# Lessons in Binding: A Nanobody Against a Hemerythrin-like Domain Protein

The target is the hemerythrin-like domain-containing protein from Asticcacaulis, and the binder is a nanobody; residues are numbered sequentially along each chain.

Target sequence: MNDLRLEAGLCDLNGRHDLYGFIHKGLRKAQAEMLVRLGNEDMITASGRQTLADLRRLLALAALHIQHEETFVHPHMEDAALLERQHDHHRDTFQRLENLIRGIEGAPSALVPAHARRLYLAFGHYVAQDLLHMYEEETVAQPHLWAAMTDAQIGAIEGAIMSSISPQNMAAFMDLIVPALSPAERATLPVAKI

Starting nanobody, our first working design: QVQLQESGGGLVQAGGSLRLSCAASGTSIFAYPVGWYRQAPGKEREFVATIIGSVLTDYADSVKGRFTISRDNAKNTVYLQMNSLKPEDTAVYYCAVDIGSRRGNIYWGQGTQVTVSS

Structure prediction before any mutation:
């Protein structure tokens, strides 16, 4: 990461369309809370099993999110190769995390704590990588999009993403995003005003 | 190179069931959107169901409650369980995976015929 770009204001919004901010706030919040839950709960309990179900849902939303970026955003970038390599690594990690969840579900009760610790460590590692990835998108990729496109063009990309999402999946994304927004940000949402 | 192979089609009486399989090779499809589509004679190909990860599913209204999409990550395979089949379900069923527009388009299987007799 190049913190000098951030400190110099080169990543400031300056009234520009923020394509990444809302969904990334949602993912950051959900990942932080999930990391806490994975550390706090015994996976042999009903509450622990619900945490595993919630993790599967979070991973599926994360997978859909990176698919949206590759389908709708990356074609407008001069070079998305780094981001797409990071996405490929994320996809491999989603498969490994699913396998770790299944390992917990199939383990004898006495071995559940060891399997749960493997999941906890692997998820924490994923969160660290994803925080760096999202930082790259917001501090490098987004300024490049602003330089290349008008806000109307960026808004059209966002509209295409939203139109591609089923009502069920849109509700799931909004449940992720809305609690993660500031009050000022929530006030800008069309659904919040209706 | 992703290759998709459907299987499990056939002839079945109305009210019956079939399970379709879509086996992928070349790469893992777990984290990509995978869907089932169908095309009846003289009609456009239509969406049936999608799955992302292990739990994020969606269905066409015409099949909700009768069809279930699922997957087996270890076998790199996606399934379509079709219950309460109707003659209107008669079509060639295709699976498809969307691996992103930048690296190519949607990859399609060859299709498997489902025929529902009344």
């Amino acid at each position: 990461m190049n913190d000098l770009r951030l400190e110099a204001g080169l990543c400031d919004l300056n009234g520009r369309h923020d394509l990444y901010g809302f969904i990334h706030k949602g993912l950051r919040k959900a990942q932080a809370e999930m990391l806490v839950r994975l550390g706090n709960e015994d996976m042999i309990t009903a509450s622990g099993r619900q945490t595993l179900a919630d993790l599967r849902r979070l991973l599926a939303l994360a997978a859909l999110h990176i698919q949206h970026e590759e389908t709708f955003v990356h074609p407008h970038m001069e070079d998305a190769a780094l981001l797409e390599r990071q996405h490929d690594h994320h996809r491999d990690t989603f498969q490994r995390l699913e396998n770790l969840i299944r390992g917990i579900e199939g383990a004898p009760s006495a071995l559940v704590p060891a399997h749960a610790r493997r999941l906890y460590l692997a998820f924490g590692h994923y969160v660290a990588q994803d925080l760096l990835h999202m930082y790259e998108e917001e501090t490098v990729a987004q300024p490049h999009l602003w330089a290349a496109m008008t806000d109307a063009q960026i808004g059209a990309i966002e509209g295409a993403i939203m139109s591609s999402i089923s009502p069920q999946n849109m509700a799931a994304f909004m449940d992720l995003i809305v609690p993660a927004l500031s009050p000022a940000e929530r006030a800008t949402l069309p659904v919040a005003k209706i | 190179q992703v290759q998709l192979q459907e299987s499990g089609g056939g002839l079945v009486q109305a009210g019956g069931s079939l399970r379709l399989s879509c086996a992928a090779s070349g790469t893992s499809i777990f984290a990509y959107p995978v869907g089932w589509y169908r095309q009846a004679p003289g009609k456009e190909r239509e969406f049936v169901a999608t799955i992302i990860g292990s739990v994020l599913t969606d269905y066409a209204d015409s099949v909700k409650g009768r069809f279930t999409i699922s997957r087996d990550n270890a076998k790199n395979t996606v399934y379509l369980q079709m219950n309460s089949l109707k003659p209107e379900d008669t079509a060639v069923y295709y699976c498809a995976v969307d691996i992103g527009s930048r690296r190519g388009n949607i990859y399609w299987g060859q299709g498997t015929q489902v025929t529902v007799s009344s």

Everything said here about structure and binding is a structural model's prediction: likely, but not verified by any experiment.

## 1. F30L with D98V

Problem: Say we engineer F30L and D98V into the binder. F30, in CDR1, packs against the target's F94, Q95 and E98. D98, in CDR3, hydrogen-bonds to the target's Q67 through both its backbone and its side chain. Gain, loss, or no real change in predicted binding?

Solution: A large predicted loss, so the working design stays as it was. The model can no longer place the binder with confidence, which leaves no new contacts to read. Leucine is greasy like phenylalanine but has no aromatic ring, and that may weaken the grip around F94. The mutations come as a pair, so we can't say which does the harm.

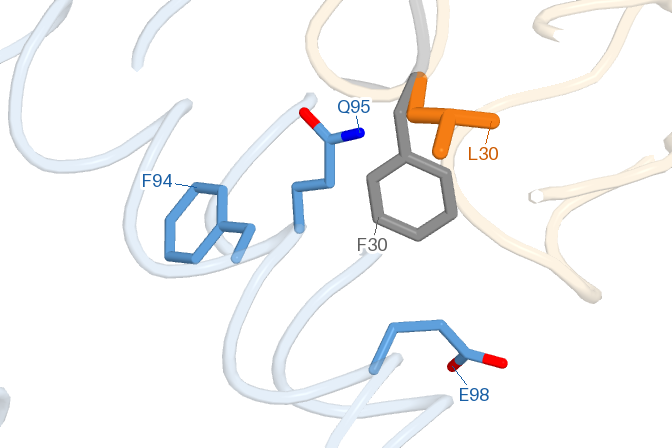
Close-up of F30L, with the old side chain in gray, the new one in orange and the target's F94, Q95 and E98 in blue; the variant is laid onto the earlier design's pose. In every panel, a dashed line is a polar contact in that particular model; the text counts only contacts that most of the models share.

## 2. I52M with S101T

Problem: Categorise I52M plus S101T: affinity-enhancing, affinity-reducing, or affinity-neutral. I52, in CDR2, packs on the target's A60 and L64. S101, in CDR3, only grazes E70, T71 and P75.

Solution: Affinity-reducing, by prediction, and plainly so; neither mutation is kept. M52 still covers A60 and L64 and even reaches A63, while T101 keeps just a loose touch on E70. Elsewhere, the binder's D58 now packs on S166, but S54 loses its hydrogen bond to E98. Methionine is more flexible than isoleucine, so holding it still may cost something. The contacts alone don't settle the matter.

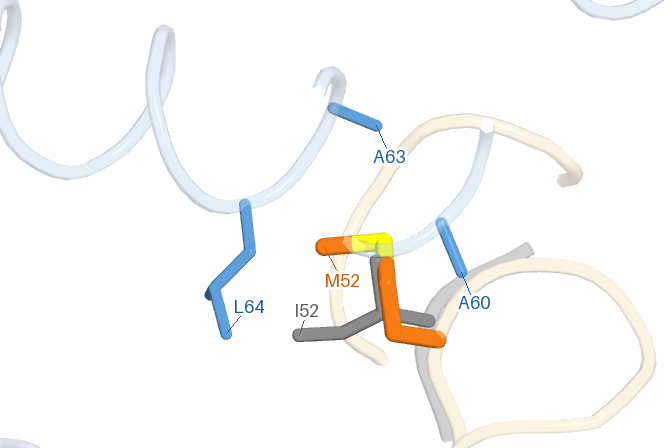
Close-up of I52M beside the target's A60, A63 and L64.

## 3. I99K with R102K

Problem: Gain, loss or no change in predicted binding from I99K and R102K? Both sit in CDR3. I99 lies loosely near the target's Q67 and E70. The side chain of R102 hydrogen-bonds to the backbone of H74, and it also packs on E84.

Solution: A predicted gain, and both lysines join the working design. This should surprise us, because K102 gives up the contacts with H74 and E84 and is left with only a light touch on E70. K99 stays where I99 was, near Q67 and E70. One plausible help is charge: a positive lysine near the negative E70 should be more at home than a greasy isoleucine. The round doesn't tell us how to share the credit.

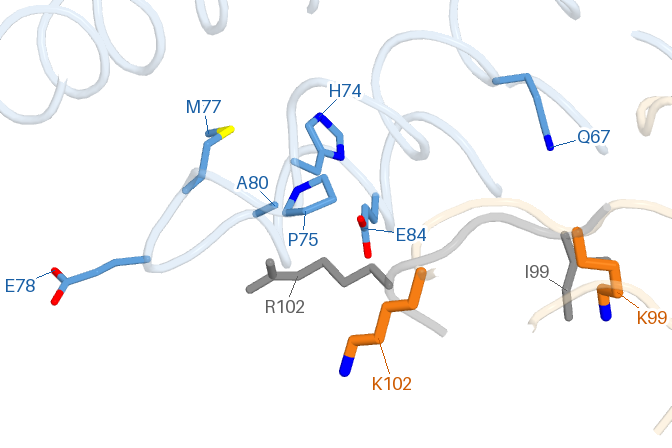
Close-up of I99K and R102K, with the target's Q67, H74, P75, M77, E78, A80 and E84.

## 4. I52T, S54M and D98A

Problem: Say we engineer I52T, S54M and D98A into the binder. In the working design, I52 packs on the target's L64, S54 sits loosely by R56 and E98, and D98 hydrogen-bonds to Q67 through backbone and side chain. Gain, loss, or no real change?

Solution: No real change is predicted, and the working design stands. T52 packs on A63 and L64, and M54 packs on E98. A98 loses the hydrogen bonds to Q67 and merely brushes it, while the unmutated S101 picks up a hydrogen bond and packing on E84. The new contacts may offset the lost ones. Either way, D98's side chain looks less indispensable than its hydrogen bond suggests.

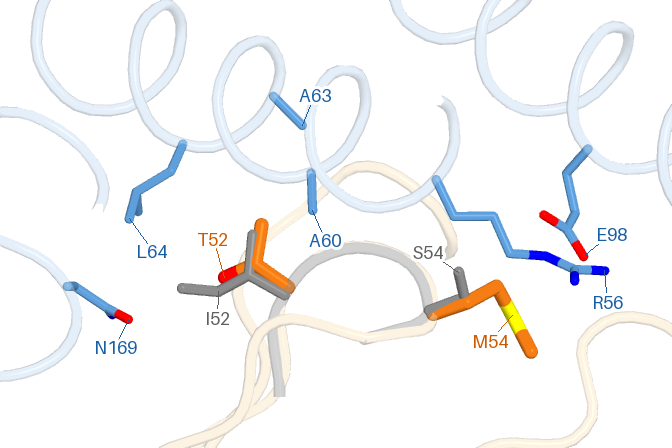
Close-up of I52T and S54M, with the target's R56, A60, A63, L64, E98 and N169.

## 5. K99S with S101V

Problem: Categorise K99S plus S101V: affinity-enhancing, affinity-reducing, or affinity-neutral. K99 lies near the target's Q67 and E70; S101 is loosely placed among E70, T71, P75 and E84.

Solution: Strongly affinity-reducing, the model expects, and the working design keeps K99 and S101. S99 retains a faint contact with Q67 and none with E70, while V101 is left near E70 alone. Serine carries no charge, so the likely favorable pull between K99 and E70 is gone. Valine's share in the loss can't be separated out.

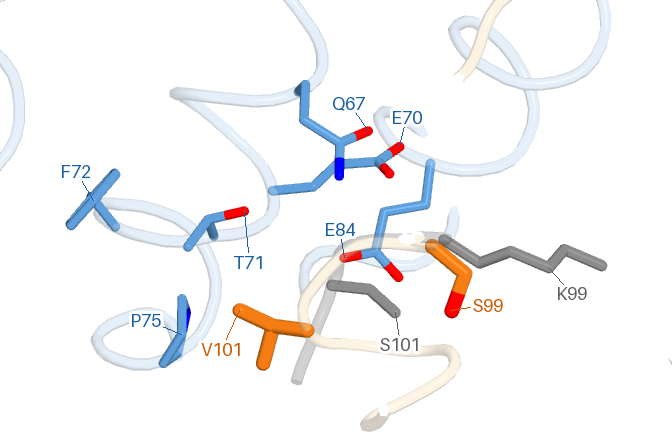
Close-up of K99S and S101V, with the target's Q67, E70, T71, F72, P75 and E84.

## 6. S28G, Y32L and T57I

Problem: Gain, loss or no change in predicted binding from S28G, Y32L and T57I? S28 and Y32 are in CDR1: the first hydrogen-bonds to the target's Q95, the second packs on R91. T57, in CDR2, makes a hydrogen bond to Q168 with its backbone.

Solution: A large predicted loss; nothing is carried forward. G28 has no lasting contact with the target, L32 still packs on R91, and I57 is only loosely near Q168, its backbone hydrogen bond gone. Glycine has no side chain with which to replace serine's bond to Q95, which probably hurts, though three mutations share the blame.

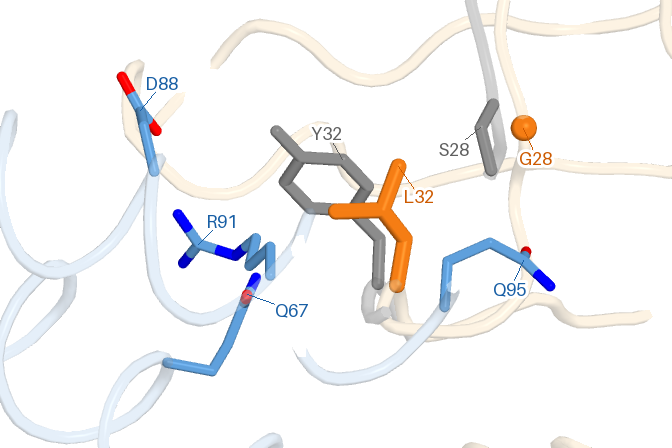
Close-up of S28G and Y32L, with the target's Q67, D88, R91 and Q95.

## 7. P33Y, I52W and S54N

Problem: Say we engineer P33Y, I52W and S54N into the binder. P33, in CDR1, packs on the target's Q67. I52 packs on L64, and S54 sits lightly against R56 and E98. Gain, loss, or no real change?

Solution: A large loss, according to the model, and the working design is unchanged. No trustworthy placement of the binder emerges, so the new side chains can't be assigned contacts. Tyrosine and tryptophan are much bulkier than the proline and isoleucine they replace, and the surface may simply lack room for them.

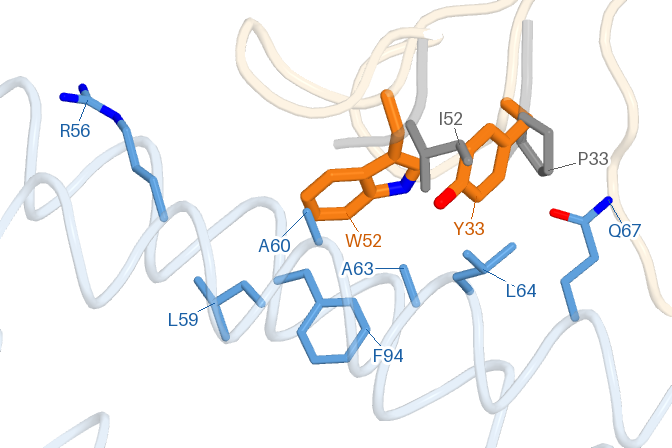
Close-up of P33Y and I52W, with the target's R56, L59, A60, A63, L64, Q67 and F94.

## 8. P33S, V55F and L56Q

Problem: Categorise P33S, V55F and L56Q together: affinity-enhancing, affinity-reducing, or affinity-neutral. P33 packs on the target's Q67. In CDR2, V55 packs on R56 and R57, and L56 on A60 and L61.

Solution: Affinity-reducing, and by a wide predicted margin, so all three are dropped. Again the model is unsure where the binder sits. Glutamine is polar, a poor match for the greasy A60 and L61 that leucine covers. That is a reasonable suspicion about L56Q, not a verdict, since its companions might matter as much.

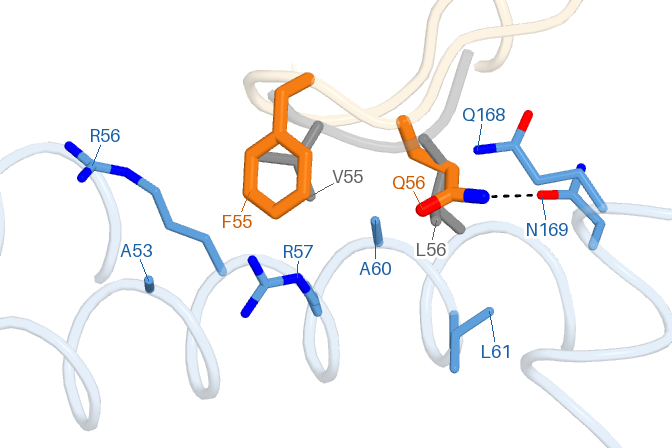
Close-up of V55F and L56Q, with the target's A53, R56, R57, A60, L61, Q168 and N169.

## 9. V34T with I106K

Problem: Gain, loss or no change in predicted binding from V34T and I106K? V34 belongs to CDR1 and I106 to CDR3, and neither has a lasting contact with the target.

Solution: A predicted gain, and T34 and K106 enter the working design. The new residues don't touch the target either. The one change at the interface is indirect: the binder's L56 now also packs on L64. Both mutations swap a greasy side chain for a more polar one, but the contacts don't explain why that should help.

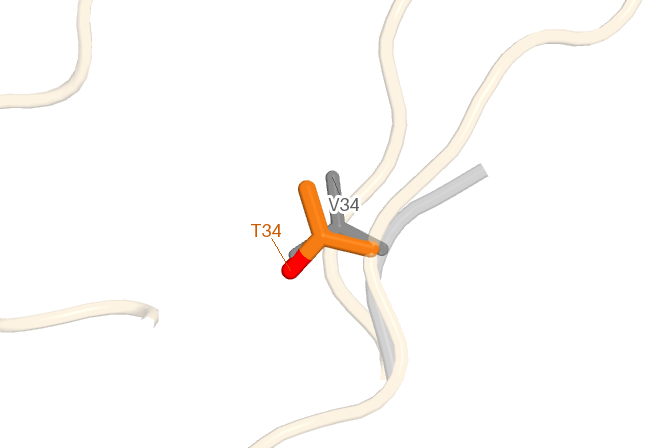
Close-up of V34T, with no target residue close enough to be drawn.

## 10. Y32N, T57D and G100R

Problem: Say we engineer Y32N, T57D and G100R into the binder. Y32 packs on the target's R91, T57 lies loosely by Q168 and N169, and G100, in CDR3, sits near Q67 and T71. Gain, loss, or no real change?

Solution: A large predicted loss, and the working design stays put. The binder's position becomes uncertain in the model, so we have no new contacts to compare. Asparagine lacks the aromatic ring that tyrosine lays against R91, a likely part of the trouble. The other mutations may contribute too.

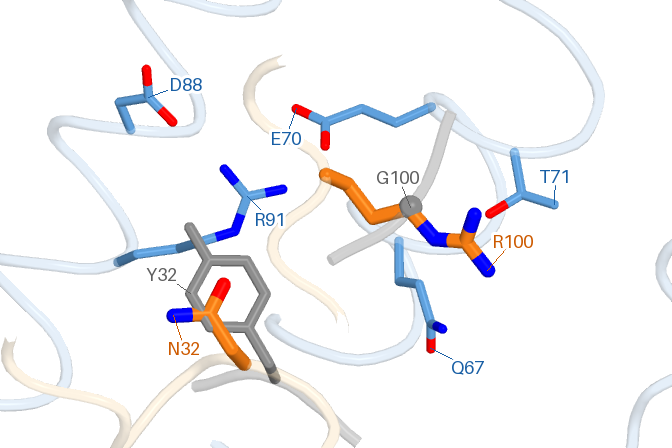
Close-up of Y32N and G100R, with the target's Q67, E70, T71, D88 and R91.

## 11. I29T, S54T and G100P

Problem: Categorise I29T, S54T and G100P: affinity-enhancing, affinity-reducing, or affinity-neutral. I29, in CDR1, has no steady contact with the target. S54 hydrogen-bonds to E98, and G100 is loosely near Q67 and T71.

Solution: Affinity-enhancing, by prediction, and all three are carried forward. T29 still makes no contact, and T54 loses the hydrogen bond, resting lightly near R56 and E98. P100, though, packs on Q67 and E70, and the binder's I52 trades A63 for A60. Proline offers a side chain to pack where glycine has none, which may be what helps, but the round doesn't isolate it.

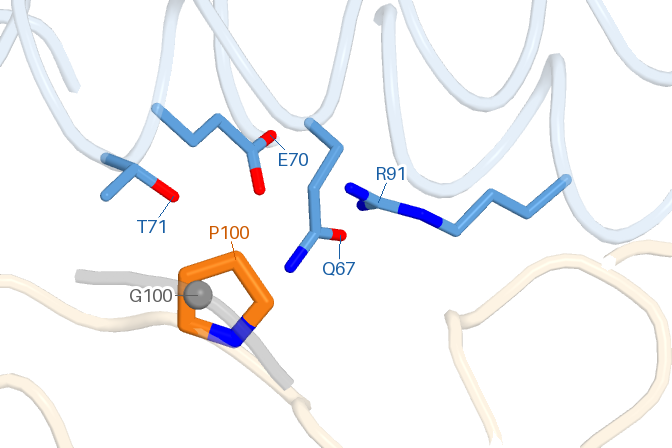
Close-up of G100P, with the target's Q67, E70, T71 and R91.

## 12. S28I with V55T

Problem: Gain, loss or no change in predicted binding from S28I and V55T? S28 hydrogen-bonds to the target's Q95, and V55 packs on R56 and R57.

Solution: A large loss is predicted; the working design keeps both old residues. I28 finds no steady partner, T55 hovers loosely over R56, R57 and A60, and the backbone hydrogen bond from T57 to Q168 disappears. Isoleucine's side chain can't hydrogen-bond, so Q95 probably loses its partner here just as it did with glycine in round 6.

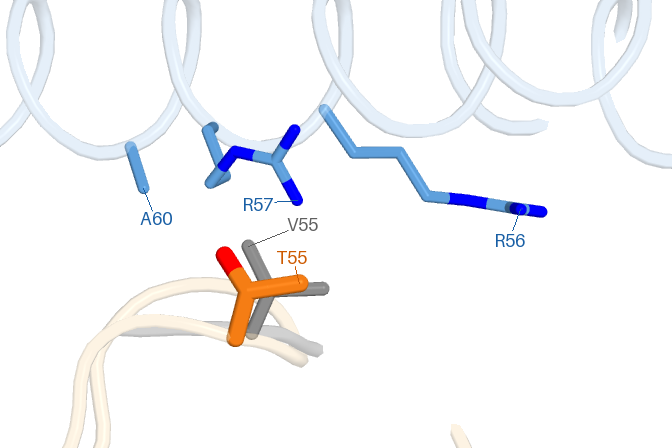
Close-up of V55T, with the target's R56, R57 and A60.

## 13. V55I, D98Y and P100T

Problem: Say we engineer V55I, D98Y and P100T into the binder. V55 packs on the target's R56 and R57, D98 hydrogen-bonds to Q67 through backbone and side chain, and P100 packs on Q67 and E70. Gain, loss, or no real change?

Solution: A large predicted loss, and none of the three is kept. Yet the contacts look healthy. I55 packs just as V55 did. Y98 keeps the backbone hydrogen bond to Q67, packs on Q67 and T71, and hydrogen-bonds to T71. T100 packs on E70 and hydrogen-bonds to it. Nothing in this list explains the result, a useful warning against judging a design by its contacts alone.

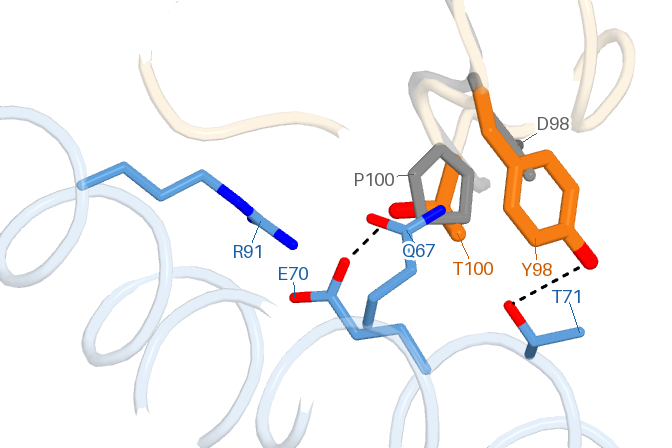
Close-up of D98Y and P100T, with the target's Q67, E70, T71 and R91.

## 14. P33L, P100G and K102R

Problem: Categorise P33L, P100G and K102R: affinity-enhancing, affinity-reducing, or affinity-neutral. P33 packs on the target's Q67, P100 packs on Q67 and E70, and K102 has no steady contact.

Solution: Affinity-reducing, the model predicts, and clearly so; the working design doesn't change. R102 is busy: its side chain hydrogen-bonds to the backbone of H74 and M77, packs on A80 and E84, and forms a salt bridge with E84. L33 makes a backbone hydrogen bond to Q67, G100 only grazes T71, and I52 moves from A60 to A63. Losing proline's packing at position 100 may outweigh what arginine adds.

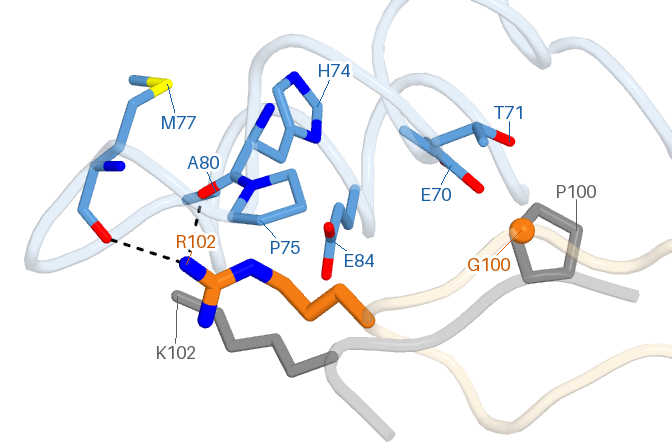
Close-up of P100G and K102R, with the target's E70, T71, H74, P75, M77, A80 and E84.

## 15. Y32D with L56H

Problem: Gain, loss or no change in predicted binding from Y32D and L56H? Y32 packs on the target's R91, and L56 packs on A60, L61 and N169.

Solution: A large predicted loss, so both mutations are left out. D32 is only loosely near Q67 and R91, despite a charge opposite to arginine's. H56 packs on A60 and hydrogen-bonds to N169, but no longer covers L61. Around them, A31 gains packing on F94 and D58 on Q168, V55 lets go of R57, and D98 exchanges its side-chain hydrogen bond to Q67 for packing. Histidine is more polar than leucine, so it probably suits this greasy patch less well.

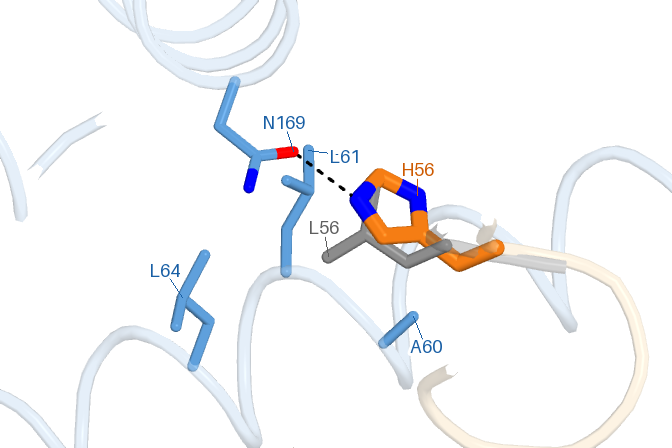
Close-up of L56H, with the target's A60, L61, L64 and N169.

## What the target wants

The best design overall is the working design after round 11, carrying I29T, V34T, S54T, I99K, G100P, R102K and I106K. It is predicted to bind far better than the starting nanobody.

Final sequence: QVQLQESGGGLVQAGGSLRLSCAASGTSTFAYPTGWYRQAPGKEREFVATIIGTVLTDYADSVKGRFTISRDNAKNTVYLQMNSLKPEDTAVYYCAVDKPSKRGNKYWGQGTQVTVSS

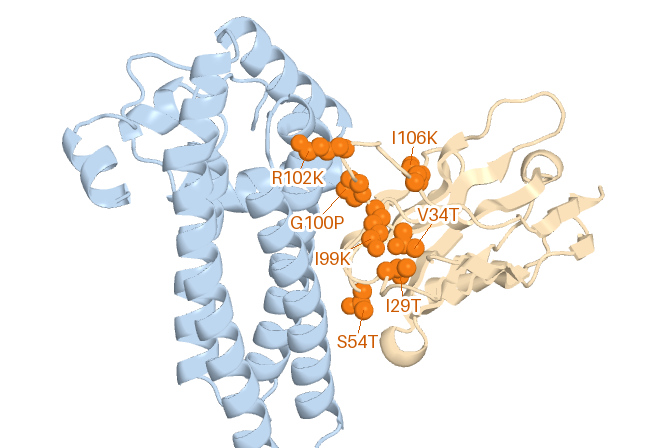
The whole final complex, with the target in pale blue, the binder in pale orange and the side chains that differ from the start as orange spheres.

What do the predictions favor? In CDR1, an aromatic Y32 against R91: leucine, asparagine and aspartate all appear in heavily losing rounds. They also favor S28, which can hydrogen-bond to Q95, a compact P33 beside Q67, and, on a single trial, F30 near F94.

In CDR2, they favor a greasy L56 over A60 and L61, and V55 by R56 and R57, although V55I kept its packing in a losing round. Position 52 is more forgiving: threonine appears in a neutral round, methionine and tryptophan in losing ones. T57 is best left alone, since its backbone reaches Q168.

In CDR3, lysine at 99, near E70, and proline at 100 look favorable. D98 is ambiguous: alanine was tolerated in company, while valine and tyrosine came with large losses. At 102, lysine fares better than its few contacts suggest.

The things to avoid are polar replacements at L56, loss of the ring at Y32, and bulk at P33 and I52. Because mutations always arrived in groups, each of these lessons is a lean, not a proof. And a longer list of contacts, as rounds 13 and 14 show, doesn't guarantee a better prediction.